Researcher: The target is a SurA N-terminal domain-containing protein from Staphylococcus aureus, possibly just one domain of it, and the binder is a nanobody.

Target: GAQGSRLPSPDELRRQVLDALIDEKVQLSYARNMGMNVGDAELDSAIENIAAQNQLSLAELRQRMAVDGLDYDRYRTSLREQILVQRLRE

Starting nanobody: QVQLVETGGGLVQPGGSLRLSCTASGFTFSLNDFTWYRQAPGKQRELVAVIYSDGSSTNYTDSVRGRFTISRDNTKNMVYLQMNSLKPEDTAVYYCNVGPYFSWGQGTQVTVSS

Backbone model:
Amino acid sequence: GAQGSRLPSPDELRRQVLDALIDEKVQLSYARNMGMNVGDAELDSAIENIAAQNQLSLAELRQRMAVDGLDYDRYRTSLREQILVQRLRE
Amino acid sequence: QVQLVETGGGLVQPGGSLRLSCTASGFTFSLNDFTWYRQAPGKQRELVAVIYSDGSSTNYTDSVRGRFTISRDNTKNMVYLQMNSLKPEDTAVYYCNVGPYFSWGQGTQVTVSS
């Protein structure tokens, strides 16, 4: 049998696998393959918190994005992906 | 800690060029869209340019289209704004923003004056 240093904990091993993944798209696919998800209610709460940090309501944030020609659905998708990857790394 | 730091502002003559840089840390850079906004004295902050997470899709406000170029370097966590053919109306504090609205930098002053 092999003799060596202590094995990493399950959490340490998970981080080692994530550190080996170079491309964030690979990390995103990995998280999704594990069944990880960010629901609409959770995402709405996150967006409301961002709006509040800018002293805006959700409606005001959406209005400012519309004035700027920025796509709200795109914004939601990007934020969902950011949350998913962050959750995977934790 | 999400952190955005703008650099590269300064005083330049009309027709001149500047390159603004934004250094970002504390979040997954490659998954985020980045924007440049600017705010002239007495005016509301306005969008200048956006670069999307796919690295090549961009858009610009009409007043800068063809003169400004937004770009990103995911290996250095940097966003850039190349500003050519500068005009006095481009005078403003320029802000880098992730998102939009997720986080703001401190801003860098650009002054275009003869």

Where is the site?

Modeller: On a mostly helical surface, where the target's nonpolar I50, L70 and Y75 lie among polar residues such as E24, N54, D68, R74 and Q82. Numbering is sequential along each chain and follows no antibody scheme. All structures and binding changes here are computed, and no measurement confirms them.

Researcher: Should the variant with G99V and F102L, both in CDR3, bind worse than the starting design?

Modeller: No, it is predicted to bind better, and becomes the working design. Glycine only grazes the target's Y75, whereas valine rests against Y75 and L79. Leucine keeps phenylalanine's contact with target I50, though binder Y101 loses touch with target R64. The added nonpolar contact may explain the gain, but neither change is tested alone.

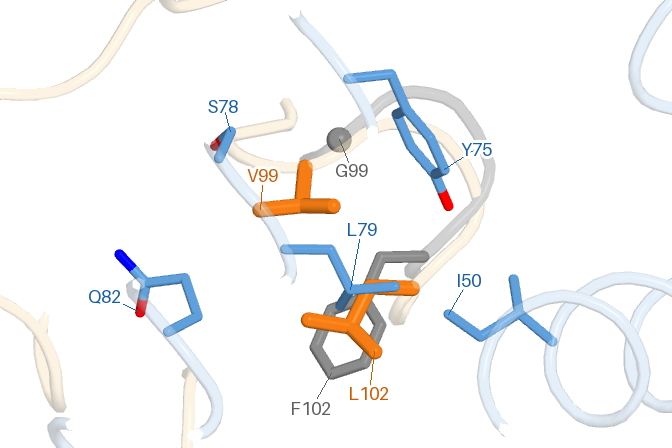
G99V and F102L near target I50, Y75 and L79, with old side chains gray, new ones orange and target residues blue. Throughout, dashed lines are the polar contacts of just the one model drawn; the text counts only contacts that most of the models share.

Researcher: Is a variant with L31I and D33G in CDR1, S53G in CDR2 and Y101H in CDR3 worth synthesizing for tighter binding?

Modeller: No, it probably binds far worse. In the working design, L31 touches target E24 and K25, D33 forms a salt bridge with target R74, S53 hydrogen-bonds to that arginine, and Y101 meets target N54 and L61. The variant has no reliable pose. Removing two partners of R74 is a plausible cause, though the changes cannot be separated.

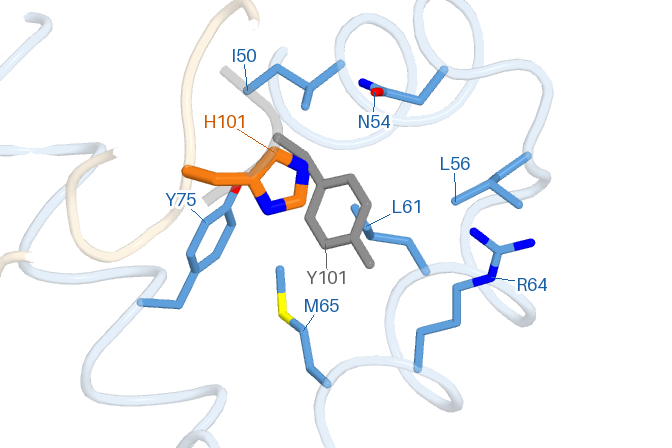
Y101H laid onto the earlier pose, near target N54, L61 and R64.

Researcher: How does P100W, in CDR3, change affinity?

Modeller: It is predicted to lower it sharply. Proline nestles against target L70 and Y75, with a backbone hydrogen bond to Y75. Tryptophan touches Y75 and Q82 but lacks that bond; the binder shifts, and its framework W104 loses a hydrogen bond to target N54. This spot seems to suit a compact, rigid residue.

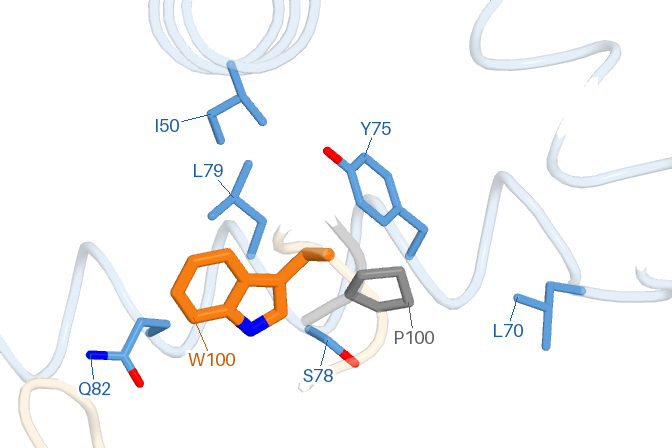
P100W among target L70, Y75 and Q82.

Researcher: What would you expect F27V in CDR1 and Y52F in CDR2 to do to binding strength?

Modeller: Probably nothing, so the working design stays. Residue 27 goes from skimming target Q82 and R89 to skimming E24 and Q82. F52 lies closer against target R74 than the tyrosine does, without an evident benefit.

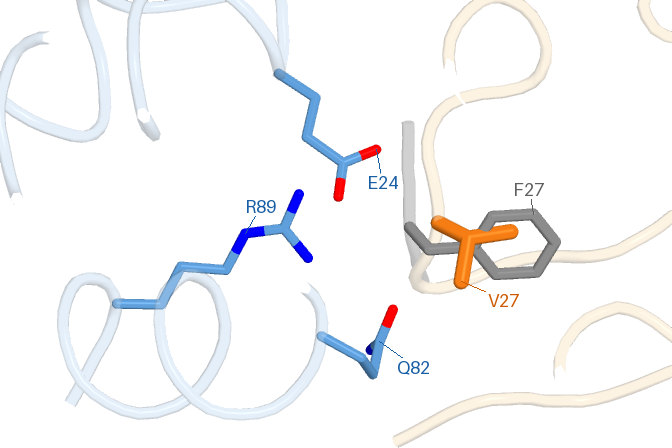
F27V near target E24, Q82 and R89.

Researcher: Briefly: D33L and binding?

Modeller: It impairs it, in the prediction. Leucine reaches target Y75, but the salt bridge to R74 goes, along with binder S53's hydrogen bond to it. Binder V50 gains contact with target L70, and Y52 bonds to the backbone of target D71, yet these apparently fail to compensate.

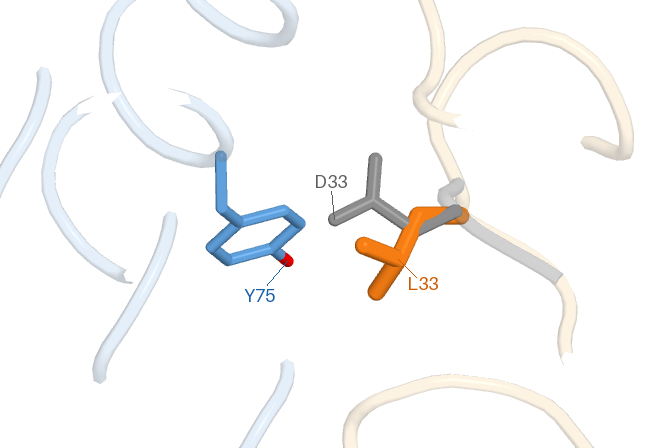
D33L beside target Y75, with the old binder laid onto the new pose.

Researcher: Does D33E leave the target bound more firmly?

Modeller: No, far less firmly, by prediction. Glutamate keeps the salt bridge with target R74, but S53 again loses its hydrogen bond. The extra carbon may upset the arrangement around the arginine, suggesting that length matters as well as charge. The contacts don't explain why it fares worse than leucine.

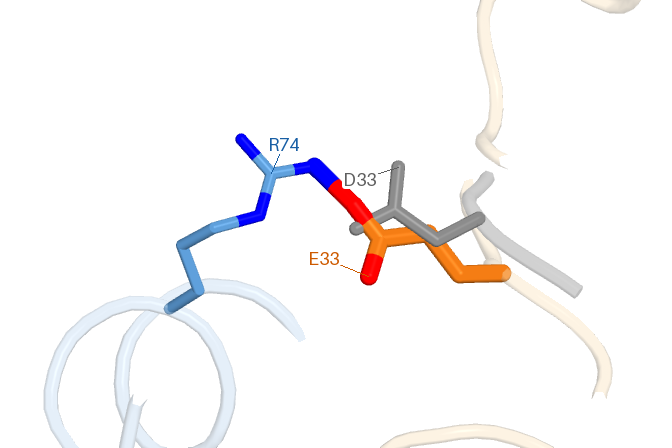
D33E beside target R74.

Researcher: In deciding what to keep, should I expect Y101R to bind worse?

Modeller: No, predicted binding is about the same, and we keep tyrosine. It contacts target L61 and N54, with a backbone hydrogen bond to the latter, whereas arginine puts a positive charge near target R64. Binder S53, P100 and L102 also lose interactions with target R74, Y75 and I50, respectively. New contacts with target Q82, L70 and K25 may offset that.

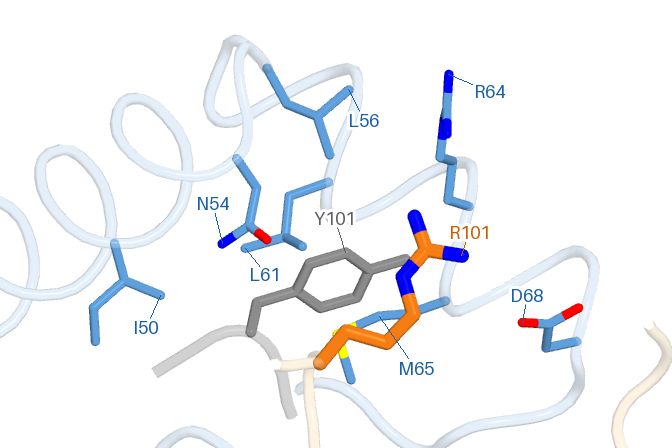
Y101R near target N54, L61 and R64.

Researcher: Is V99P worth making if I want tighter binding?

Modeller: No, it probably binds worse. Valine touches both Y75 and L79 on the target, and proline only Y75. Proline also restricts the backbone and removes its amide hydrogen, which may distort CDR3 just before P100.

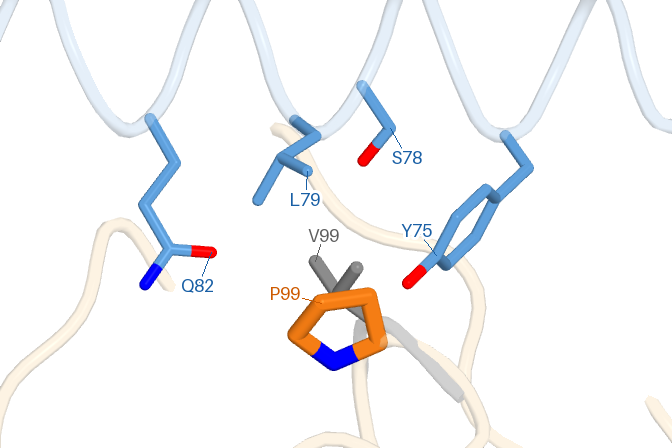
V99P near target Y75 and L79.

Researcher: What does L31S do to affinity?

Modeller: It probably raises it, and this variant becomes the working design. Leucine lies against target E24 and K25, while serine touches only K25. No new contact explains the gain, but a small polar side chain may be more comfortable beside these charges than a greasy one.

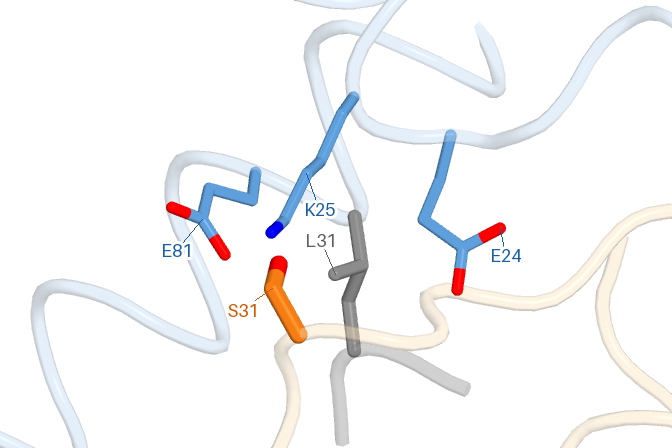
L31S near target E24, K25 and E81.

Researcher: What effect would you expect from F27H?

Modeller: Probably none, so it is not carried forward. In the current working design, phenylalanine leans on target R89. Histidine only brushes that residue and others, including E24 and V85, so the phenylalanine contact seems dispensable.

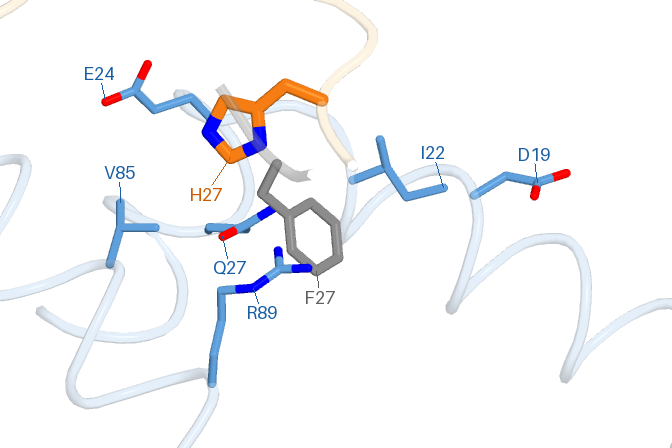
F27H near target E24, V85 and R89.

Researcher: In short, F27P with D33R?

Modeller: Predicted binding is greatly impaired. F27's contact with target R89 and D33's salt bridge give way to a complex that cannot be placed with confidence. Arginine would face the like-charged target R74, a likely problem, although proline could also disturb CDR1.

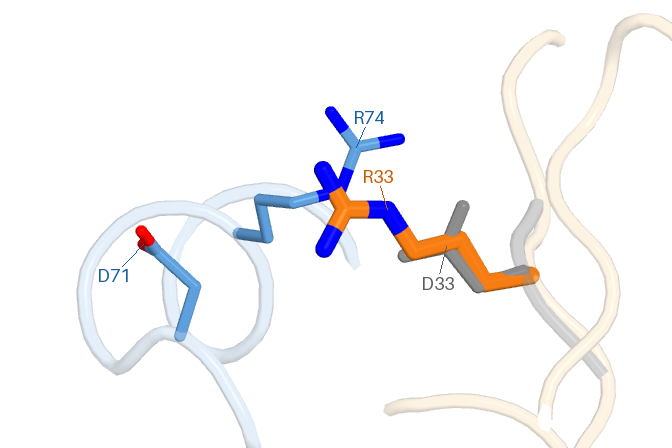
D33R laid onto the earlier pose, near target D71 and R74.

Researcher: Do G26K in CDR1 and L102V hold the target more firmly?

Modeller: No, about as firmly in the model, and neither is kept. Residue 26 makes no lasting contact in either form, and valine still reaches target I50. Binder Y37, in the framework, loses its hydrogen bond to target D68, and P100 its contact with target L70, with no clear net cost.

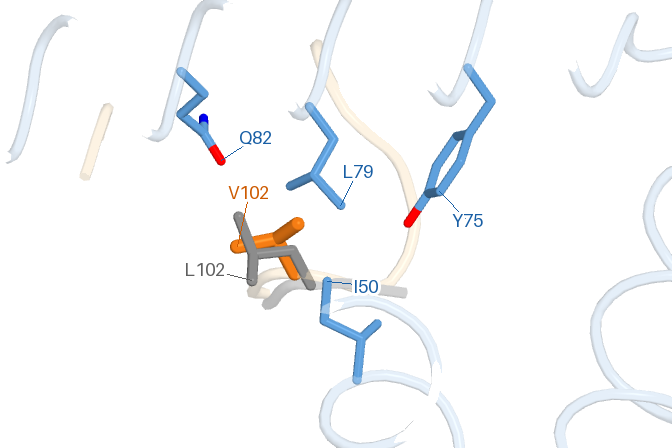
L102V near target I50, Y75 and L79.

Researcher: Should a variant with G26E, S30K, Y52D and V99F bind worse than the working design?

Modeller: Yes, far worse by prediction, and no dependable pose emerges. Beforehand, CDR1's G26 and S30 have no stable contacts, Y52 lies against target R74, and V99 fits against target Y75, S78, L79 and Q82. Phenylalanine might crowd that spot, but three new charges arrive with it, so the cause is uncertain.

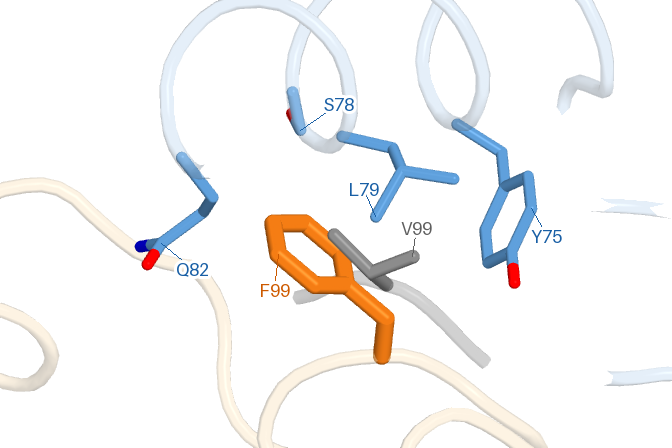
V99F among target Y75, S78, L79 and Q82.

Researcher: Is it worth synthesizing T28S and S31L in CDR1 together with Y101F and L102I?

Modeller: No, binding is probably weaker. The pose moves: F101 leaves target N54 and L61 for L79 and Q82, and I102 takes over those vacated contacts while retaining I50. S28 comes closer to target E24 than threonine and gains a backbone hydrogen bond to Q82, but V99 loses target S78 and L79, and F27 loses target R89. Leucine's return beside target E24 and K25 reverses a favorable change and may contribute.

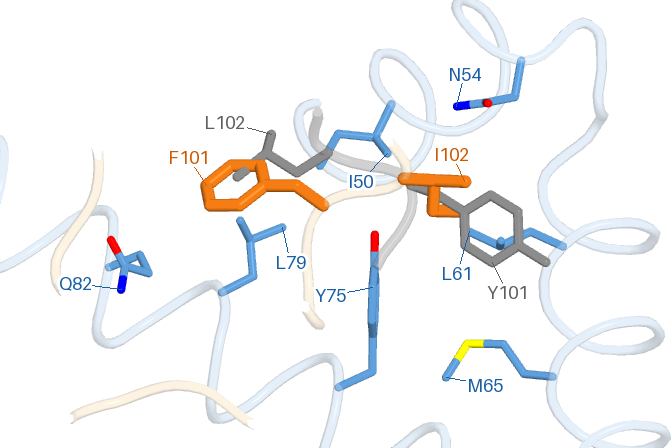
Y101F and L102I among target I50, N54, L61, L79 and Q82.

Researcher: How do F27D and T28I, with V99L and Y101W, change affinity?

Modeller: They probably raise it, giving a new working design. The binder shifts, and W101 trades target N54 and L61 for I50, L79 and Q82, also hydrogen-bonding to Q82. Tryptophan offers both a broad nonpolar face and a ring NH, which may suit this mixed patch. L99 keeps only Y75 of valine's target contacts, and P100 loses target L70.

In CDR1, D27 gives up target R89 and just grazes Q86, while residue 28's faint contact moves from target E24 to R89. Binder F29 gains target Q86, and S31 and N32 gain hydrogen bonds to Q82. No single change can take the credit.

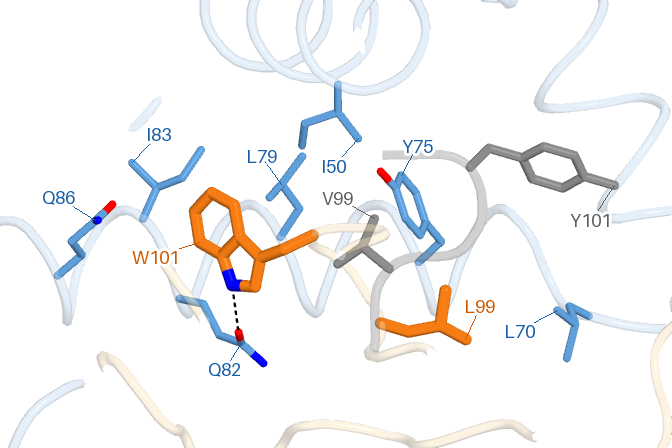
Y101W and V99L near target I50, Y75, L79 and Q82, with the old binder laid onto the new pose.

Researcher: What should F29Y and D33G, both in CDR1, do to binding strength?

Modeller: Probably weaken it greatly. Tyrosine keeps phenylalanine's contacts with target E24, V85, Q86 and R89 but loses Q82. Glycine removes the salt bridge to target R74, and S53's hydrogen bond goes too, although binder L102 gains target Y75. Earlier results make D33G the likelier cause, without isolating it.

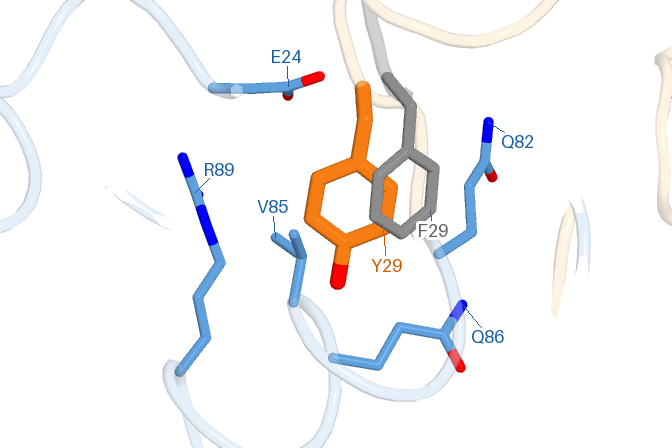
F29Y among target E24, Q82, V85, Q86 and R89.

Researcher: Which design comes out best overall?

Modeller: The one carrying F27D, T28I, L31S, G99L, Y101W and F102L. It is predicted to bind far better than the start, with a confidently modelled interface.

Its sequence: QVQLVETGGGLVQPGGSLRLSCTASGDIFSSNDFTWYRQAPGKQRELVAVIYSDGSSTNYTDSVRGRFTISRDNTKNMVYLQMNSLKPEDTAVYYCNVLPWLSWGQGTQVTVSS

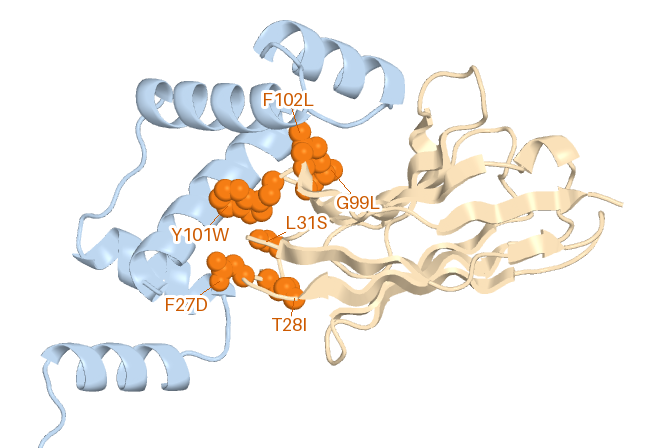
The final complex, with the target pale blue, the binder pale orange and side chains that differ from the start as orange spheres.

Researcher: So what does this target want from a binder?

Modeller: The predictions favor aspartate at binder position 33, paired with target R74 and supported by S53. In CDR3 they favor valine or leucine at 99 against target Y75, proline at 100, and an aliphatic residue at 102 against target I50. Tryptophan at 101, spanning target I50, L79 and Q82, belongs to the best combination.

In CDR1, small polar S31 is preferred to leucine. In the best model it joins S30 and N32 in hydrogen bonds to target E24 and Q82, while F29 covers target V85, Q86 and R89. Framework Y37 and W104 bond to target D68 and N54. Position 27 appears tolerant. The predictions argue against replacing D33, even with glutamate, and against proline at 99 or tryptophan's bulk at 100.